Q: The target is a lipocalin-like domain-containing protein from Lacihabitans: MRLIGSYIFLLFQIASCNSNSDDMVYSKRDTILGKWQLFETCISPGNACVLRKVKDGVIIEFKANGEYLVSNSNKGDGAFECGGKYEVFEIQTNPSQQAIEFRPSCNKALWTHRLVFNENNTININPLCIEECRYTFKPVD

The starting binder is a nanobody: QVQLQESGGGLVQAGGSLRLSCAASGSNFSYVPMGWYRQAPGKQREFVAISVYRGTKYAGSVKGRFTISRDNAKNTVYLQMNSLEPEDTAVYYCNVDYRFVDYWGQGTQVTVSA

The two are predicted to dock like this:
């Protein structure tokens, strides 16, 4: 017996690091502007979040005039059921964090999400959840 | 400006029920986190229940007896309190998290007599 703890840890790390034979490299964007497609979620029902890949996920286009458009949306997609107005703002925390407010044009709802720009050039647009929830978007053309 | 209006508190005998309401105004707060906290005399304010975008959560001491619900069209959150015990006696505060700032109501007194 040598590396039972390390063996289990290494298998978990290998699966999390090398489980994808296509490590995607996304074009860097310094702003939210443009099109982004949902491709991954991790949603917790009360325990560790459950990672899922999303096929044909919602596409959100953020325009400079403060409007956003959606496609591939479904009923019940919350802020992304339809397009509308958006606002990015900073949260006064230490360190500071970004957030985004959505006001869909098809109803009177108001949504606030955390906004994170990831080092792999994806973004998270996360609703306010009790437990962990992450909605990860890739840049698209 | 966010304003919170609580109602439904009062005096009730042990085993009874009360329904608290909290109407939020000043903006459209659909799917904004809304919840309830309480403070008994001499104690710190404690979490009771919260409703967020995907789910609800309860303090262990009220789970199974209290139910939070909301009406997003009215920007109103409710707390149905059943099987009340004297230990539930407190001032109950509504809370809204709007743009990462906590807003509080004035509180409504709930008194449960033996």

How does it sit?

A: All three CDR loops take part. In CDR1, N28 and Y31 meet target K108, A109 and W111, while P33 rests on L128. CDR2 lies along target P127 to E131 and reaches Y135. In CDR3, Y98, R99 and F100 face target L110 and the neighbouring strands. Numbering is sequential along each chain, without an antibody scheme. The structures and every effect on binding are computed judgements of a modelled interface, not measurements.

Q: What does Y98I, in CDR3, do?

A: Predicted affinity is far lower. Y98 lies against target L110, and with isoleucine the complex has no reliable placement. A shorter, branched side chain apparently cannot stand in for tyrosine.

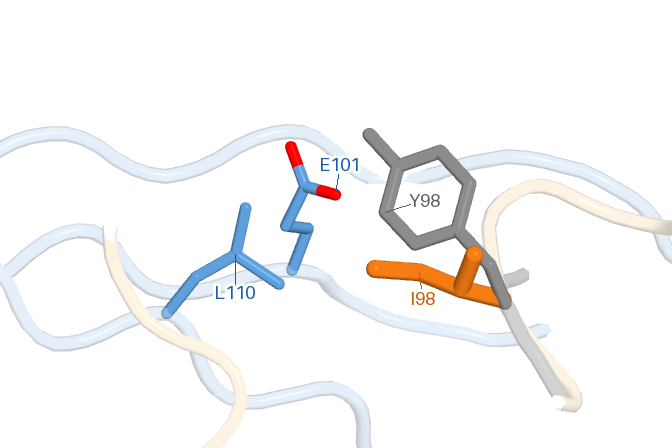
Y98I is overlaid on the parent pose near target E101 and L110, with the old side chain gray, the new one orange and target residues blue. These views use one predicted model apiece and draw its polar contacts as dashes; the text follows the consensus of the predictions, so the two can differ.

Q: And Y53F, in CDR2?

A: The predicted effect is negative. Y53 contacts target W111 and P127. Phenylalanine keeps the ring, yet the pose becomes uncertain, suggesting that the hydroxyl matters, though it has no clear partner.

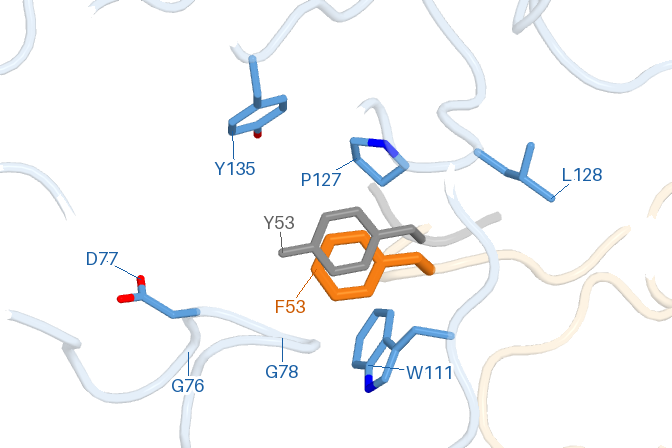
Y53F is shown with target W111, P127 and Y135.

Q: How does K57I fare in that loop?

A: Predicted affinity decreases sharply. K57 touches target I130 and forms a salt bridge with E131. Isoleucine lacks both the reach and the charge, and no dependable pose emerges.

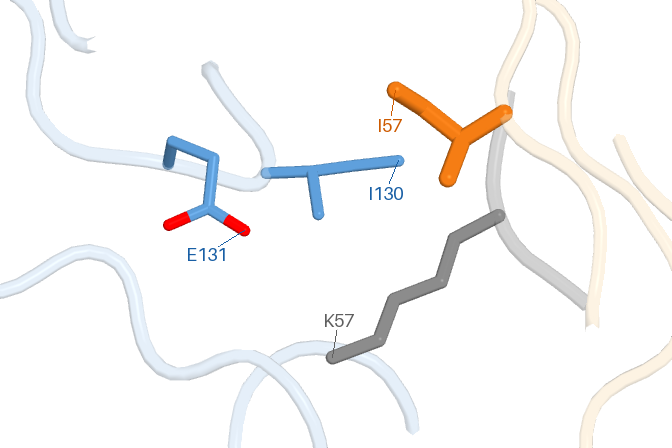
K57I is shown beside target I130 and E131.

Q: What about V52L, also in CDR2?

A: Predicted affinity is lower. V52 sits against target I130, and leucine leaves the docking unresolved. Its extra carbon may crowd a tight spot.

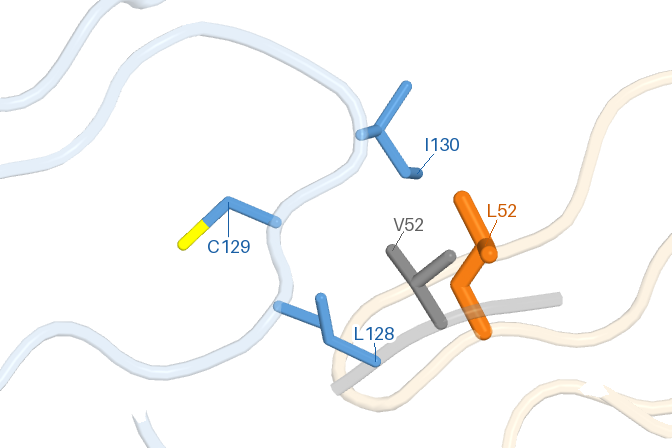
V52L appears with target L128, C129 and I130.

Q: What happens with K57M?

A: Predicted affinity decreases, though less than with isoleucine. Methionine is long and flexible like lysine, which may soften the loss, but it cannot form the salt bridge to target E131. The pose is again uncertain.

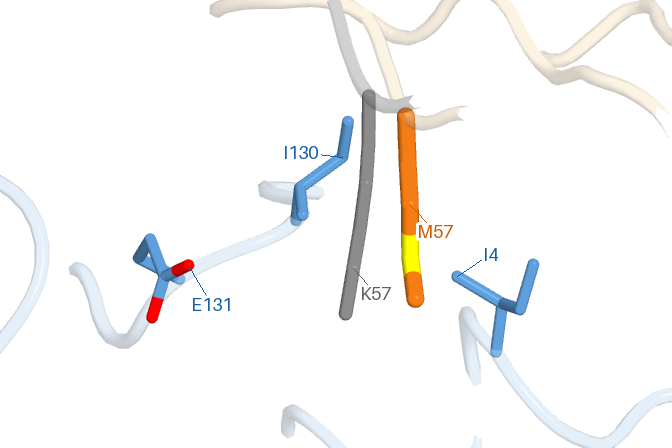
K57M appears with target I4, I130 and E131.

Q: And R99P, in CDR3?

A: The predicted effect is strongly negative. R99 forms salt bridges with target E87 and E101 and leans on F89. Proline removes the charge and constrains the backbone, and either could explain why no convincing complex forms.

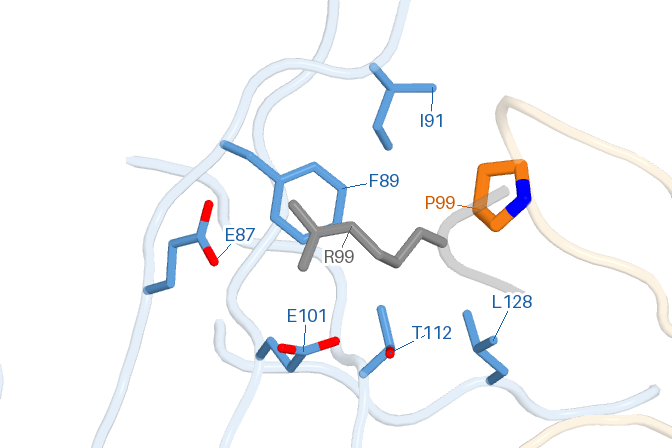
R99P is overlaid on the parent pose near target E87, F89 and E101.

Q: What does F100E do next door?

A: Predicted affinity is much lower. F100 nestles among target F89, I91, A99, T112, R114 and L128. The variant has no trustworthy pose, probably because a carboxylate is costly to bury in this largely nonpolar pocket, even near an arginine.

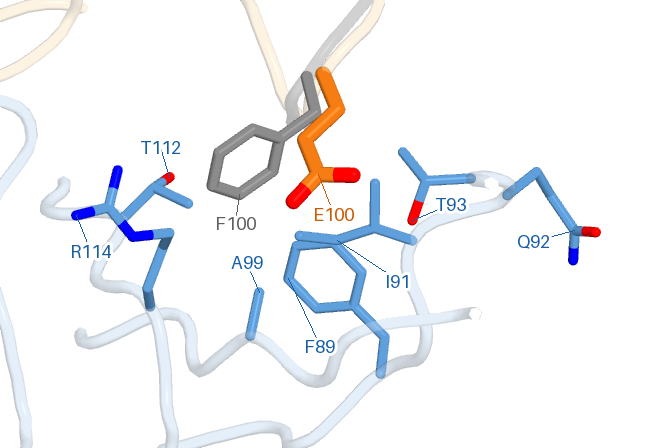
F100E is overlaid on the parent pose among target F89, I91, A99 and R114.

Q: How does V32F, in CDR1, compare?

A: It has a negative predicted effect. V32 only grazes target L110, and phenylalanine makes the binding mode unclear. The ring may be too bulky for this part of the loop.

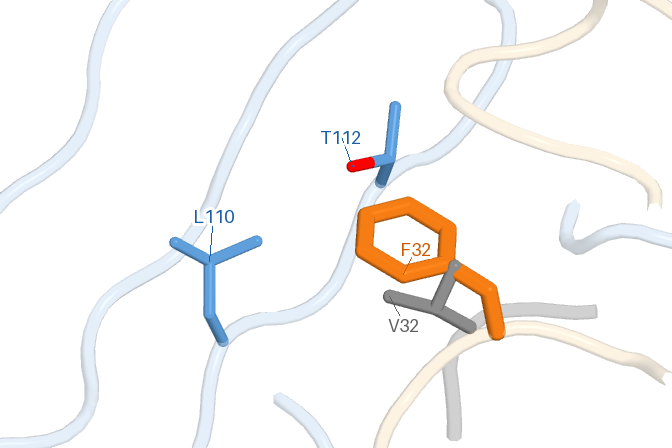
V32F is drawn with target L110 and T112.

Q: What about Y53T?

A: Predicted affinity is lower, with no settled pose. Threonine has a hydroxyl but no ring to lay against target W111 and P127. Together with Y53F, this suggests that the site uses the whole tyrosine.

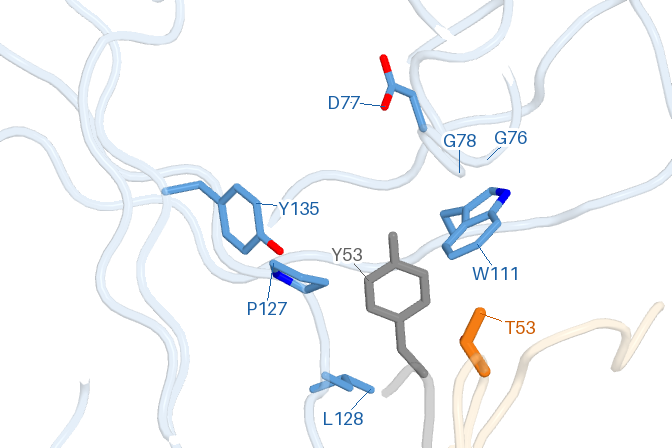
Y53T is drawn with target W111, P127 and Y135.

Q: And V52A?

A: Predicted affinity increases. Alanine still touches target I130, while binder R54 gains a backbone-to-backbone hydrogen bond with I130 and a contact with C129. Binder N28 also reaches A109. A smaller side chain seems to let CDR2 settle closer, which fits the leucine result. This candidate becomes the parent sequence.

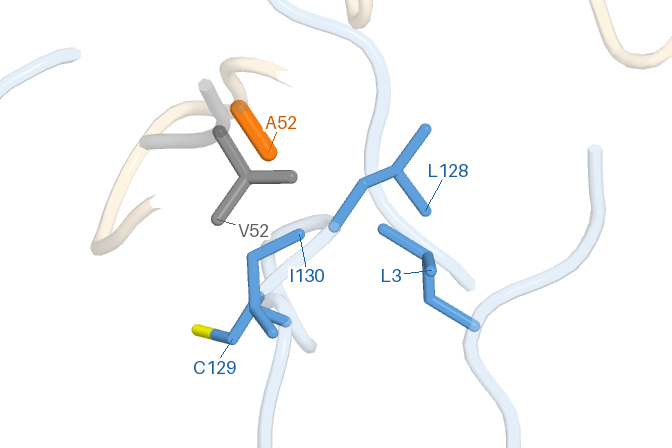
V52A is shown against target L128, C129 and I130.

Q: What does Y31I, in CDR1, do on that background?

A: The predicted effect is negative. Isoleucine keeps tyrosine's contact with target W111 but loses A109, and binder N28 no longer rests against K108 or A109. Binder Y53 gains a backbone hydrogen bond to L128, apparently too little to offset the looser CDR1.

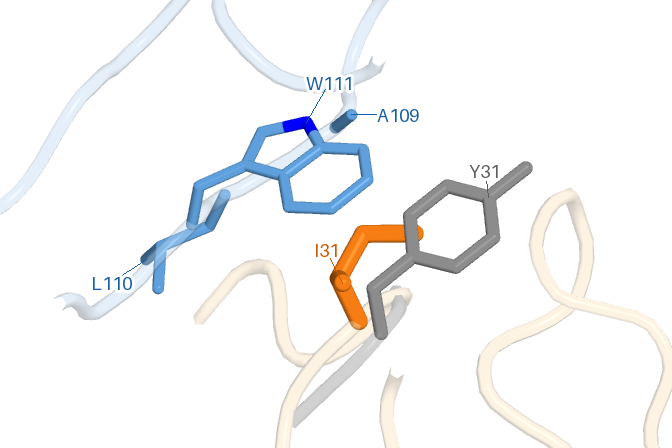
Y31I is shown with target A109, L110 and W111.

Q: How does K57R fare?

A: Predicted affinity is essentially unchanged. Arginine retains the positive charge and the contact with target I130; neither residue makes the E131 salt bridge on this background. Binder Y53 gains a backbone hydrogen bond to L128 and R54 reaches I43, without a net benefit. The parent sequence keeps lysine.

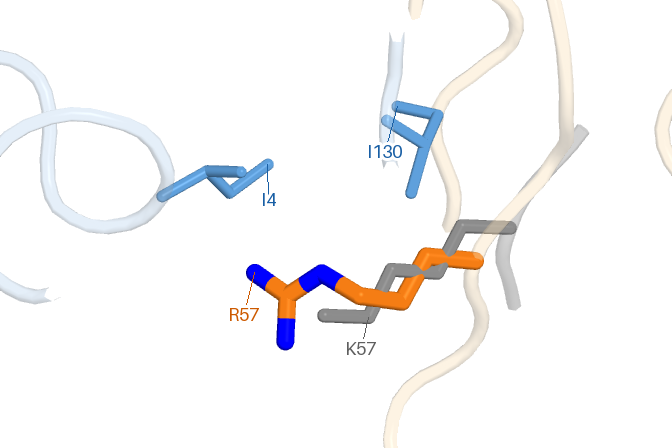
K57R is shown near target I4 and I130.

Q: What about S27N, in CDR1?

A: Predicted affinity is higher, and the substitution joins V52A in the parent sequence. Serine brushes target R103 and L110, whereas asparagine holds no consistent contact in this candidate, and binder N28 loses A109. The contacts do not explain the gain.

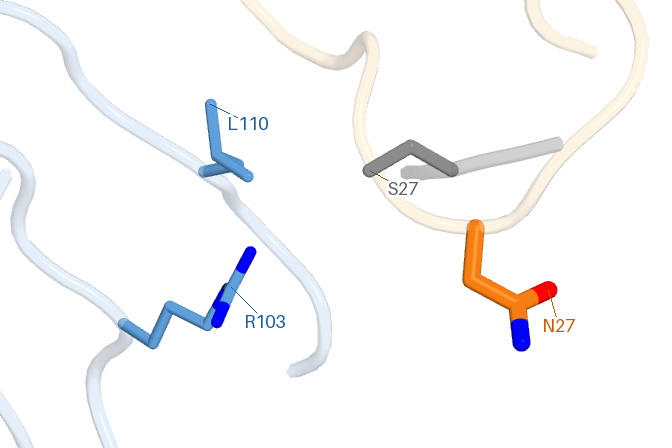
S27N appears beside target R103 and L110.

Q: And Y98T?

A: Predicted affinity decreases steeply. In the current parent sequence, Y98 hydrogen-bonds to target E101 as well as touching L110. Threonine is probably too short to bridge the two, and the complex cannot be placed with confidence.

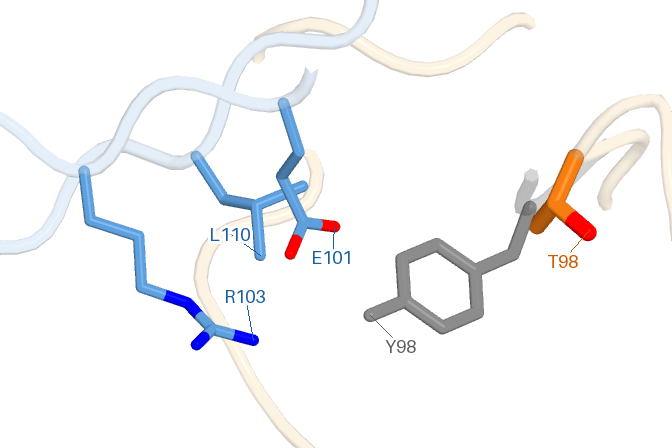
Y98T is overlaid on the parent pose near target E101, R103 and L110.

Q: What happens with V32N?

A: The predicted effect is positive. Asparagine skims target T112 as well as the L110 that valine grazes, and binder R54 gains a contact with C133. A compact polar residue may suit this spot better than a nonpolar one, though such light contacts make that tentative. V32N is carried forward.

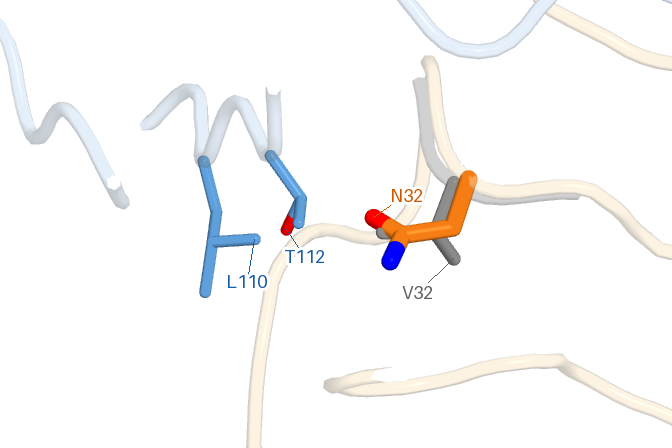
V32N appears beside target L110 and T112.

Q: How does F100G compare?

A: Predicted affinity is lower. Glycine vacates the pocket that phenylalanine fills, leaving only a faint touch on target I91. Binder N32 gains a hydrogen bond to T112 and Y98 presses against E101, but these seem not to repay the lost nonpolar burial.

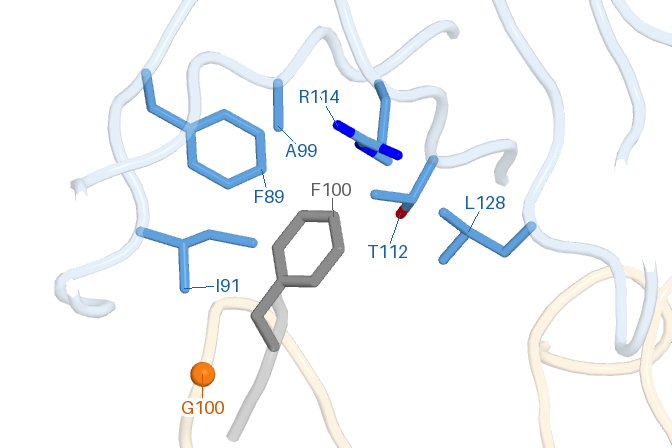
F100G is drawn among target F89, I91, A99, T112, R114 and L128.

Q: What does R99Q do?

A: Predicted affinity is far lower. Glutamine keeps the contact with target F89 and hydrogen-bonds to E101, but both salt bridges go, and binder Y31 loses A109. Since a neutral polar substitute does so poorly, the positive charge is probably what this acidic patch needs.

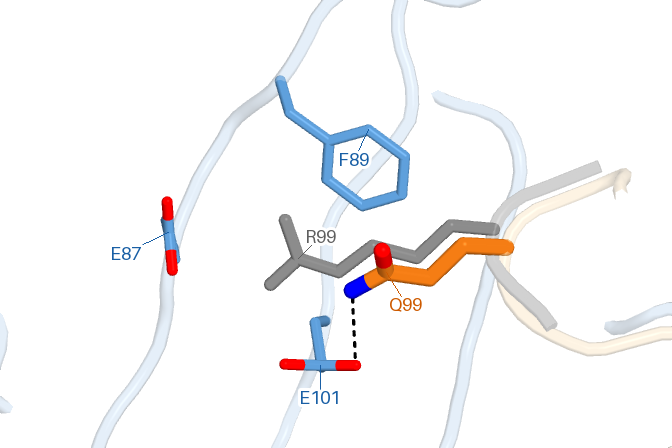
R99Q is drawn with target E87, F89 and E101.

Q: And Y98F?

A: Its predicted effect is strongly negative. The ring still lies against target L110, but the hydrogen bond to E101 disappears. Only the hydroxyl is removed, which points to that bond as a key part of the interface.

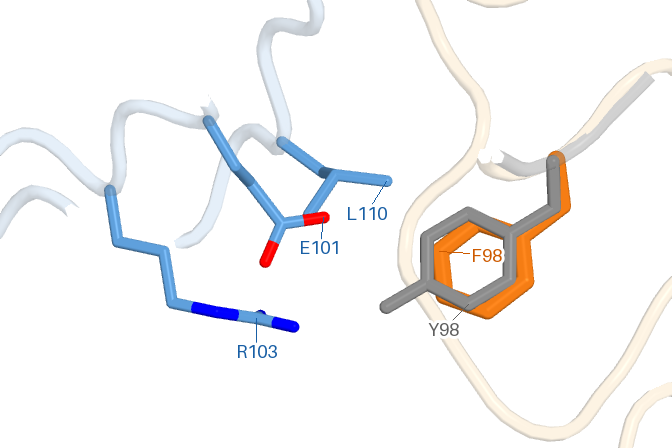
Y98F is shown with target E101, R103 and L110.

Q: Which design comes out best overall?

A: The one carrying S27N+V32N+V52A, with a confidently modelled interface and much higher predicted affinity than the start: QVQLQESGGGLVQAGGSLRLSCAASGNNFSYNPMGWYRQAPGKQREFVAISAYRGTKYAGSVKGRFTISRDNAKNTVYLQMNSLEPEDTAVYYCNVDYRFVDYWGQGTQVTVSA

In this complex, binder N27 does hydrogen-bond to target R103 and touch L110, a possible reason for its benefit. Binder Y53 and R54 make backbone hydrogen bonds with target L128 and I130.

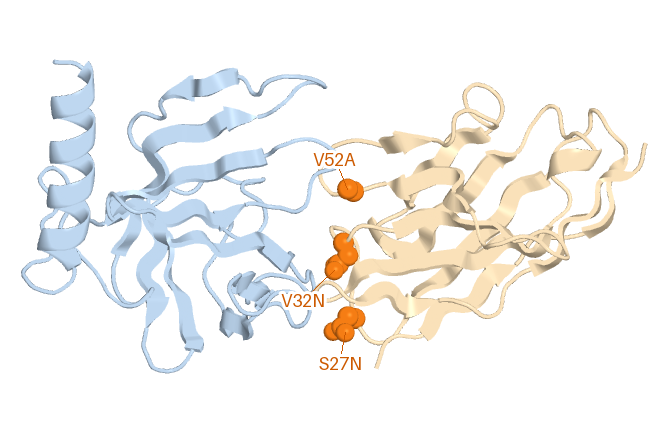
The whole final complex shows the target in pale blue, the binder in pale orange and the side chains that differ from the start as orange spheres.

Q: So what does this target want from a binder?

A: The predictions favor a CDR3 with tyrosine at 98 to span target L110 and E101, arginine at 99 for E87 and E101, and phenylalanine at 100 to fill the pocket by F89 and I91. Around target W111, they favor tyrosines at binder positions 31 and 53. Position 52 does best with a small alanine, which seems to let the CDR2 backbone pair with the target, while 57 prefers lysine or arginine. Asparagine suits 27 and 32, for less certain reasons.

The predictions disfavor added bulk at 32 or 52, losing the positive charge at 57 or 99, and emptying the pocket at 100 or putting an acid in it. Even swapping tyrosine for phenylalanine at 53 or 98 lowers predicted affinity.